The starting design is a 94-residue minibinder set against a DUF5071 domain-containing protein from Paenibacillus, possibly a single domain of it.

Target: QECDKDAIRTILPDLFEWLQDSNWPISIEISDILLQFNSELVPFIRDILNSEDGLWKCSILSLLFDKLSLRDKLELVPDLQRLSTYPTLDDKDAGIDEITMEILERLI

Starting design: SLEEIREKIKEIVENADELSEEERDEKFREIFSGSDDPEEIAKIAIKAVLKANKASAGELTEEEFEKKNPKILSLIFEIRAIAEENFGVDFDLN

Modelled complex:
Amino acid sequence: QECDKDAIRTILPDLFEWLQDSNWPISIEISDILLQFNSELVPFIRDILNSEDGLWKCSILSLLFDKLSLRDKLELVPDLQRLSTYPTLDDKDAGIDEITMEILERLI
Amino acid sequence: SLEEIREKIKEIVENADELSEEERDEKFREIFSGSDDPEEIAKIAIKAVLKANKASAGELTEEEFEKKNPKILSLIFEIRAIAEENFGVDFDLN
């Protein structure tokens, strides 16, 4: 039975924060819920990619990015290019520069 | 031929700042019109933009990149709009 999408929409920020702190098994279930919202995810993902938490970025990219539509992926290109070209030390420690570079090379 | 198409797209992308939006759109529509597979043309064009932007990013400071970044995204969205509106490509289908 399908969940009430409008109710879940109100807690999207909380679900993204859960991906920051949660363990692996629950993260997959949360990502499956999030992916039902398609383009609504883009501003949240952008905000996380602009954060200072490299592990959070890693989780978002590994769990969500490849499952977005091409349209939504393209909206995030500026953020991916910045992360691959001008990573912080925290980004490098989390491997974000390598992950984003690989994503850009396979995007299409 | 597909190779001729790639060369035409590369030329448009490399000279994008020297062309008006209307001039770029006309050139892209001509390329799309000459193909049986507009989705493939759109992917080739977007890939050419990403490749050109990646090459220039390595030569720029972060501040210079941020000034250029909106133009590159605008070009990607321009190509997407032509493909969707004039040639029926659906970028929401992955």

Binder helices 3 and 4 lie across the target. On helix 3, I46 and L50 cover target L74, V77 and I108, while N53 hydrogen-bonds to target Q81. The turn between the helices meets target Y86. Helix 4 runs past target P78 and E75 to R71, and the binder's tail rests beside target L70. All structures here are predictions, and every verdict on binding comes from scoring their interfaces, with nothing measured.

## Mutant 1: T61N+D92Q

Binder T61, in the turn, makes a backbone hydrogen bond to target Y86, and D92, in the tail, only grazes target S69 and R71. Predicted binding is essentially unchanged, and neither substitution is kept. N61 retains the backbone bond, which needs no particular side chain. Q92 hydrogen-bonds to target S69 and leans on R71, to no net benefit.

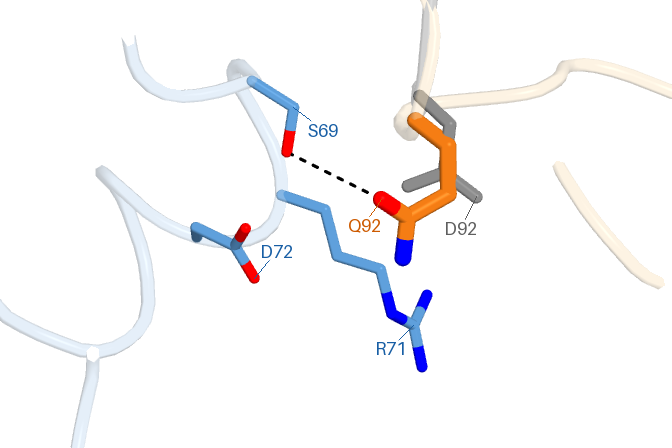
D92Q beside target S69, R71 and D72, with the old side chain gray, the new one orange and the target's residues blue. Dashes in these pictures mark polar contacts in a single prediction; the text goes by what most predictions agree on, which may be fewer bonds.

## Mutant 2: F65L+F91V

Binder F65, on helix 4, lies against target Q81 and Y86. F91, in the tail, contacts target L70 and pairs backbones with R71. The mutant is a poorer predicted binder and is dropped. It has no reliable placement on the target. Shrinking an aromatic side chain at each end of the interface probably removes too much packing.

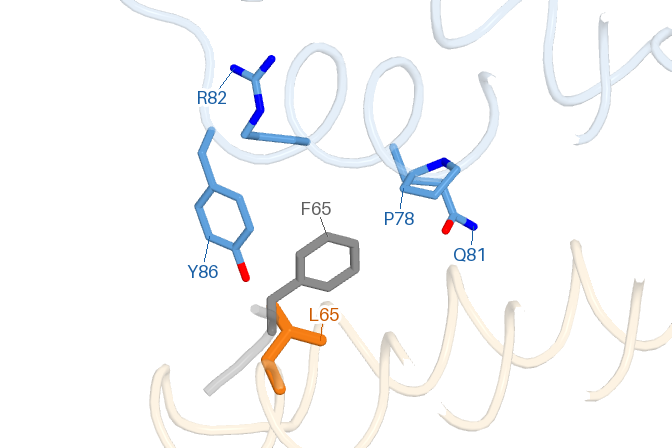
F65L, laid onto the earlier pose, with target P78, Q81, R82 and Y86.

## Mutant 3: I46V+N69H

Binder I46 touches target L74 and I108, and N69, on helix 4, rests on target P78. The pair is predicted to impair binding, so the starting design stays. The complex is too uncertain to read contacts from. Valine may underfill the hydrophobic patch, or histidine may crowd the proline.

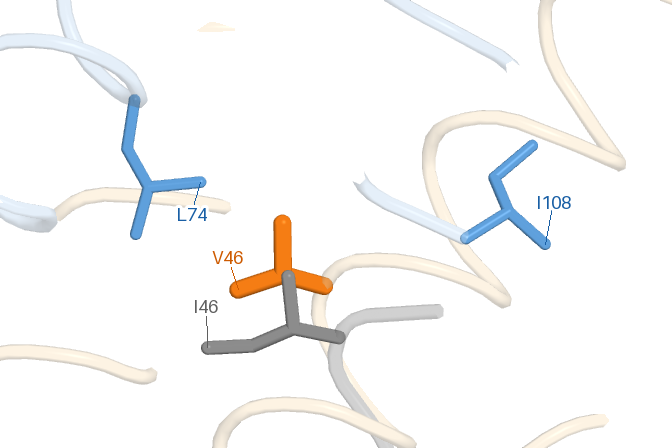
I46V near target L74 and I108.

## Mutant 4: L50I+F77L

Binder L50 sits on target V77, and binder F77, on helix 4, lies against target E75. The result is a large predicted gain and becomes the best design so far.

I50 keeps the contact with target V77 and adds a backbone hydrogen bond to Q81, while binder L77 only brushes target E75. Nearby, binder K47 now hydrogen-bonds to the backbone of target I108, L73 reaches target E75, and I76 reaches target V77. The reshaped, lighter pair may let both helices settle more closely, though neither substitution can be credited alone.

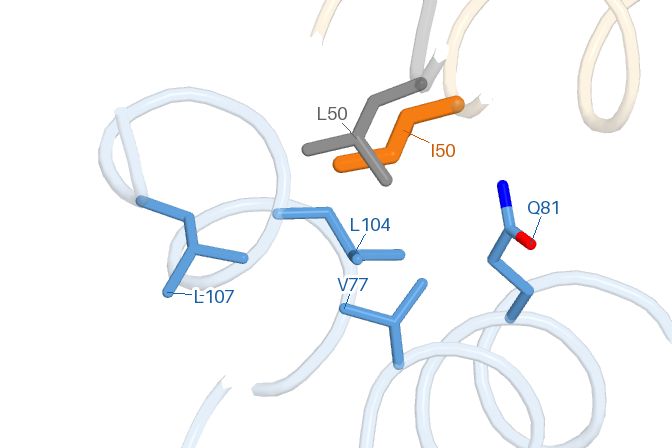
L50I among target V77, Q81, L104 and L107.

## Mutant 5: I50L+A57P

Binder I50 covers target V77 and bonds to Q81. A57, late in helix 3, touches target T85 and makes a backbone hydrogen bond to Y86. This mutant is far inferior by the score and is discarded, with no dependable docking predicted. Leucine at 50 docks in the starting design, so suspicion falls on proline distorting the backbone beside target Y86, although losing the isoleucine may contribute.

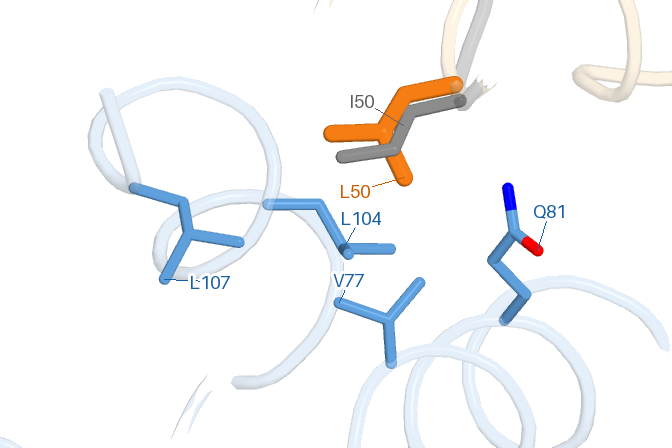
I50L with target V77, Q81, L104 and L107.

## Mutant 6: E62R+E84L

On helix 4, binder E62 rests against target Y86 and E84 forms a salt bridge with target R71. The mutant comes out far behind in the prediction and is not kept.

R62 still touches target Y86 but brings a positive charge close to R82. L84 makes no lasting contact, and binder F91 loses its backbone pairing with target R71. A salt bridge from binder K54 to target E105 does not compensate. Both substitutions remove an acid near a target arginine, which likely explains the loss.

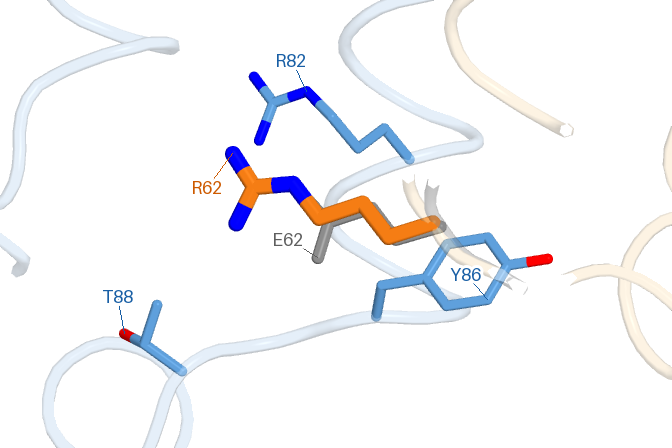
E62R beside target R82, Y86 and T88.

## Mutant 7: L60Q+L93M

Binder L60, in the turn, makes a backbone hydrogen bond to target Y86, and L93, in the tail, skims target S69 and L70. The prediction shows no real difference, so the best design so far stands. Q60 keeps the bond and M93 pairs backbones with target L70, suggesting that both positions work through the main chain. Elsewhere, binder K54 gains a salt bridge to target E105 and binder E66 leaves target R82.

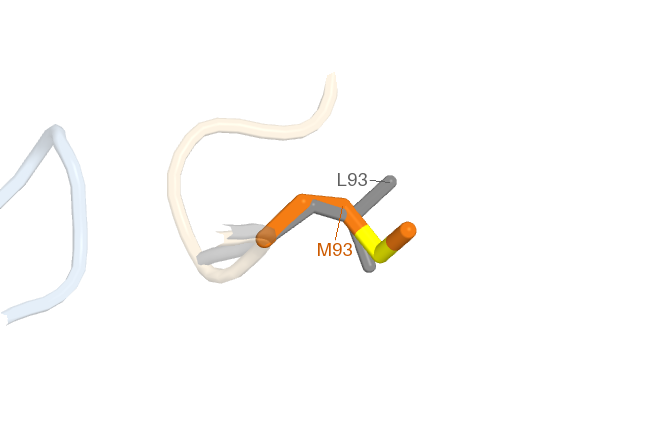
L93M, with no target residue close enough to be drawn.

## Mutant 8: E62W+N94W

Binder E62 contacts target Y86, and the terminal N94 hydrogen-bonds to the backbone of target K67. The double tryptophan is a poorer predicted binder and is set aside. W62 lies against target R82 and Y86 and W94 against L70 and I108, but the bond to K67 is gone and binder E66 slips off target R82. The added bulk apparently cannot replace the polar residues.

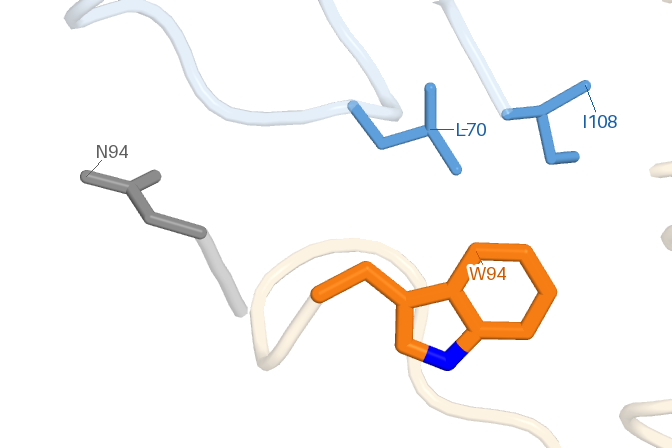
N94W near target L70 and I108, with the old binder laid onto the new pose.

## Mutant 9: I46V+A57S

Binder I46 spans target L74 and I108, while A57 touches target T85 and bonds through the backbone to Y86. The outcome is a predicted loss, and both substitutions are dropped.

V46 reaches only target L74, and S57 keeps the backbone bond without touching T85. Binder I50 picks up target I108, but K47 loses its hydrogen bond to that residue. Small losses of nonpolar contact at both sites probably loosen helix 3.

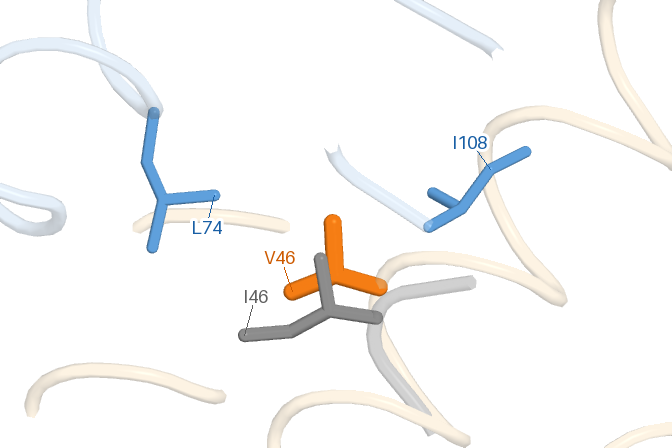
I46V alongside target L74 and I108.

## Mutant 10: N53E+N69I

Binder N53 lies against target Q81 and hydrogen-bonds to it, and N69 sits on target P78. Together the substitutions are predicted to impair binding severely, and they go no further. No trustworthy complex emerges. A charge at 53 may be costly to bury against Q81, or branched isoleucine may fit poorly against P78.

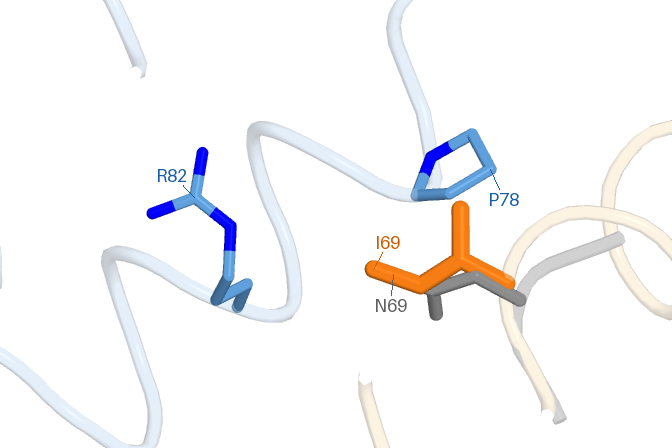
N69I, laid onto the earlier pose, with target P78 and R82.

## Mutant 11: F65Y+L73F

Binder F65 nestles among target Q81, R82 and Y86, and L73 covers target E75 and P78. The mutant is inferior by the score and is not adopted. Y65 loses target Q81, F73 gains no new partner, and binder E66 parts from target R82. The larger side chains may hold helix 4 slightly off the surface.

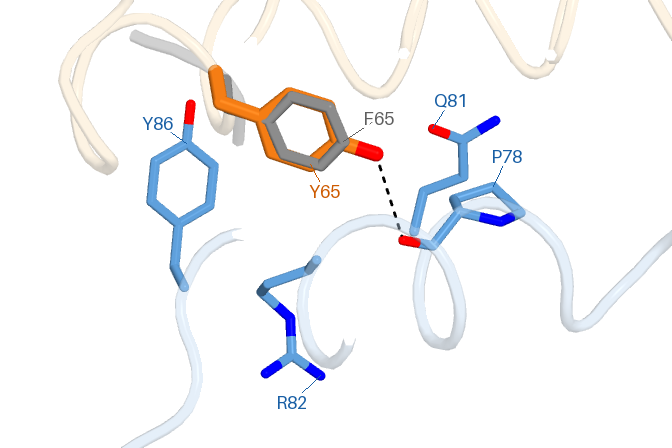
F65Y among target P78, Q81, R82 and Y86.

## Mutant 12: K47A+F91I

Binder K47 lies along target I108 and hydrogen-bonds to its backbone. F91 contacts target L70, R71 and L74 and pairs backbones with R71. A large predicted loss rules this pair out, and the binder's position becomes uncertain. Alanine lacks the reach of lysine, and isoleucine, like valine earlier, probably cannot cover what the ring at 91 covers.

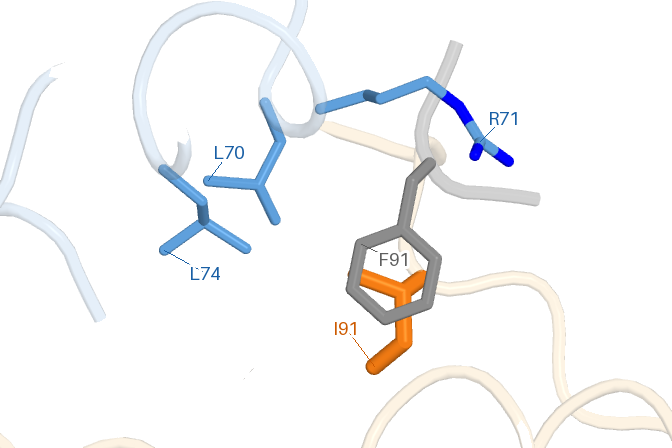
F91I against target L70, R71 and L74.

## Mutant 13: I46A+N94A

Binder I46 meets target L74 and I108, and N94 bonds to the backbone of target K67. The double alanine is a much poorer predicted binder and is abandoned. It finds no convincing pose, plausibly because it strips away both hydrophobic packing and a polar hold for the tail.

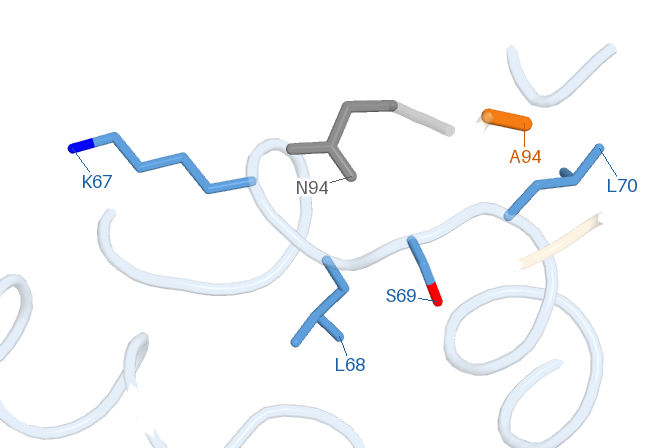
N94A beside target K67, L68, S69 and L70.

## Mutant 14: L73R+E84R

Binder L73 rests on target E75 and P78, and E84 pairs with target R71. The mutant falls far behind in the prediction, leaving the best design so far in place. Its contacts cannot be read reliably. Arginine at 84 would turn a salt bridge into repulsion, and at 73 it would put a charge where leucine covers a proline.

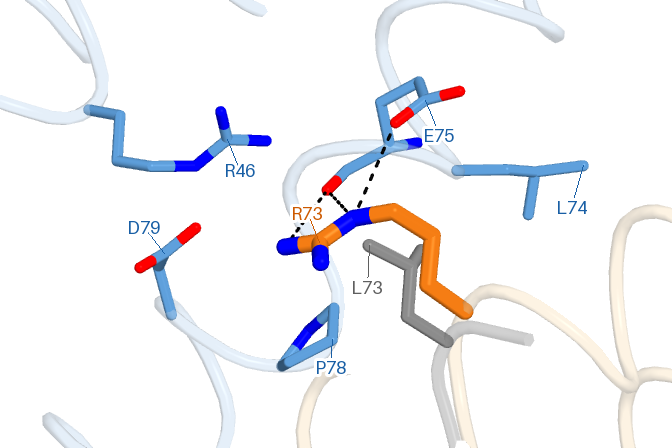
L73R near target R46, L74, E75, P78 and D79.

## Mutant 15: N69L+N94S

Binder N69 touches target P78, and N94 hydrogen-bonds to the backbone of target K67. These substitutions are predicted to impair binding greatly and are not kept. The binding mode is unresolved. Serine may be too short to secure the tail, and leucine, like histidine and isoleucine, may suit the space beside P78 less well than asparagine.

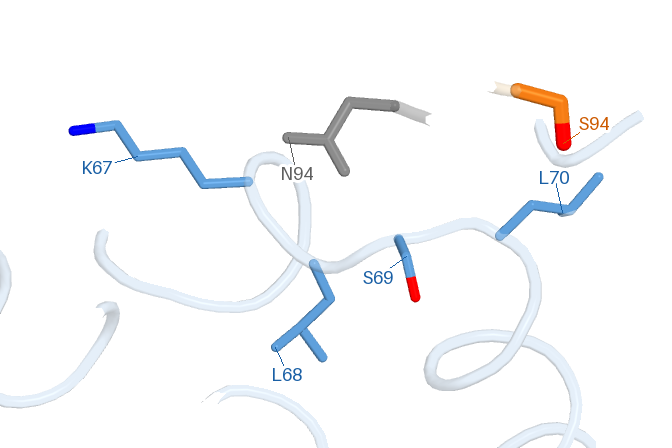
N94S, laid onto the earlier pose, with target K67, L68, S69 and L70.

## Mutant 16: G58P+D92S

Binder G58, at the end of helix 3, has no persistent contact with the target, and D92 grazes target S69 and R71. The mutant is a better predicted binder and takes over as the best design so far.

P58 stays clear of the target and S92 remains peripheral. Binder E84 now also leans on target R71, while F91 loses target L74. These contacts do not explain the gain. Proline may stiffen the entry to the turn, but that is conjecture.

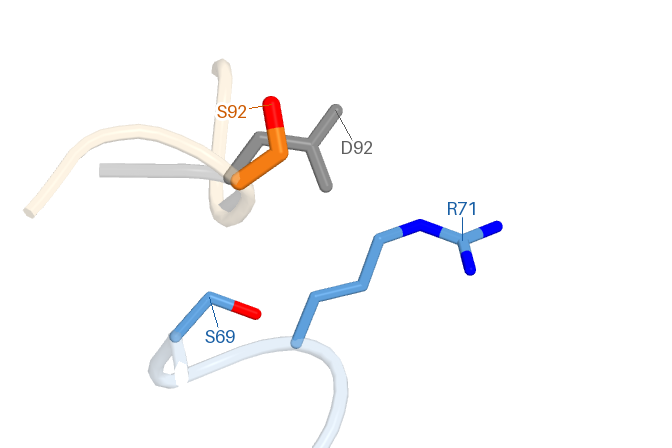
D92S beside target S69 and R71.

## Mutant 17: N53L+R80V

Binder N53 touches and hydrogen-bonds to target Q81. R80, on helix 4, forms a salt bridge with target E75 and bonds to the backbone of R71, but also lies against that like-charged residue. The pair is predicted to improve binding and is carried forward as the best design so far.

L53 keeps a nonpolar contact with target Q81, and V80 only brushes R71 and L74. Binder A57 gains target Q81 and T85, and F91 regains target L74. Binder I50 loses its bond to target Q81, and E84 its packing against target R71. Relief of charge repulsion and closer nonpolar packing may together outweigh the lost polar bonds.

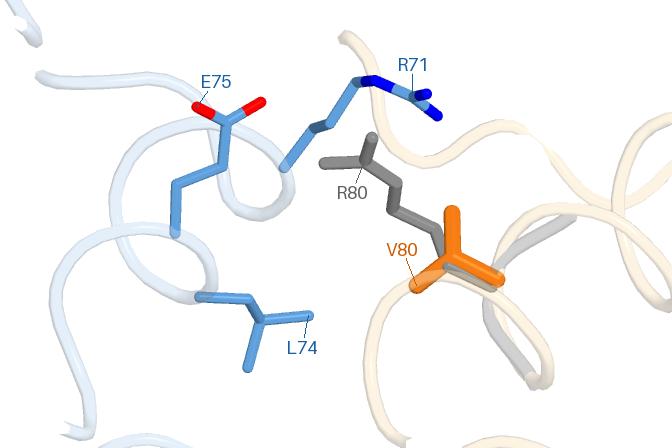
R80V near target R71, L74 and E75.

## Mutant 18: E84R+N94Q

Binder E84 makes its salt bridge with target R71. N94 by now touches target K67 and hydrogen-bonds to the backbone of D66, K67 and L68. The mutant is far inferior by the score and is discarded, with no credible pose. Charge reversal opposite R71 is again a likely cause, and the longer glutamine may also miss the backbone groups that asparagine reaches.

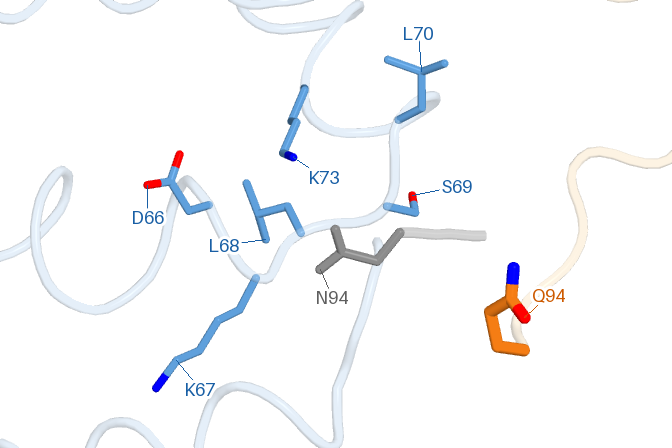
N94Q, laid onto the earlier pose, with target D66, K67, L68, S69, L70 and K73.

## Mutant 19: K8R+L93V

Binder K8, on helix 1, makes no regular contact with the target, and L93 pairs backbones with target L70. The mutant comes out about level in the prediction and is not adopted. R8 remains out of contact and V93 keeps the pairing, as expected of a main-chain interaction.

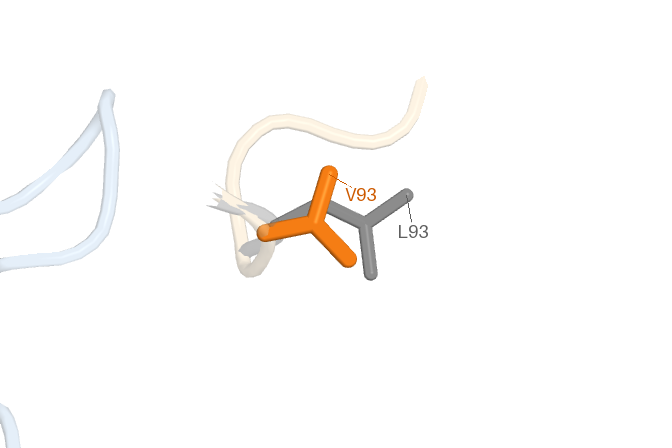
L93V, with no target residue near enough to be shown.

## The final design

The best design overall is mutant 17, which carries L50I+N53L+G58P+F77L+R80V+D92S. It is a far better predicted binder than the start, with a confidently modelled interface.

Final design: SLEEIREKIKEIVENADELSEEERDEKFREIFSGSDDPEEIAKIAIKAVIKALKASAPELTEEEFEKKNPKILSLILEIVAIAEENFGVDFSLN

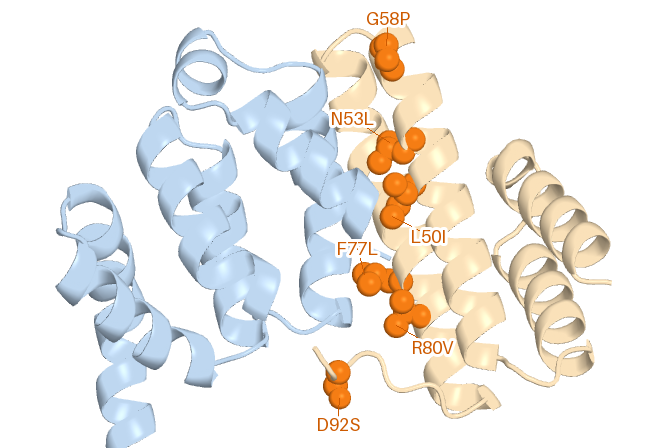
The final complex, with the target pale blue, the binder pale orange and the side chains that differ from the start as orange spheres.

## What the target wants

Because substitutions come in pairs, preferences at single positions are inferences. The predictions favor closely fitted aliphatic side chains over target L74, V77 and I108, supplied by binder I46, I50 and I76, with K47 reaching the backbone of target I108. Around target P78, Q81, R82 and Y86 they favor binder L53, A57, F65, N69 and L73. The binder's tail does best with F91 over target L70, R71 and L74, and N94 against the backbone of target D66 to L68.

The target's arginines favor acidic partners, with binder E84 opposite R71 and E62 and E66 near R82. Binder K54 complements target E105. The predicted gains also include a smaller residue at binder 77, an uncharged one at 80, proline at 58 and serine at 92. Binder positions 60, 61 and 93 appear tolerant, probably because their bonds use the backbone.

The predictions argue against positive charge facing target R71 or R82, smaller side chains at binder 46, 47 or 91, proline at 57, and the replacements tried for F65, N69, L73 and N94. Extra bulk or an extra hydrogen bond does not by itself improve predicted binding on this surface.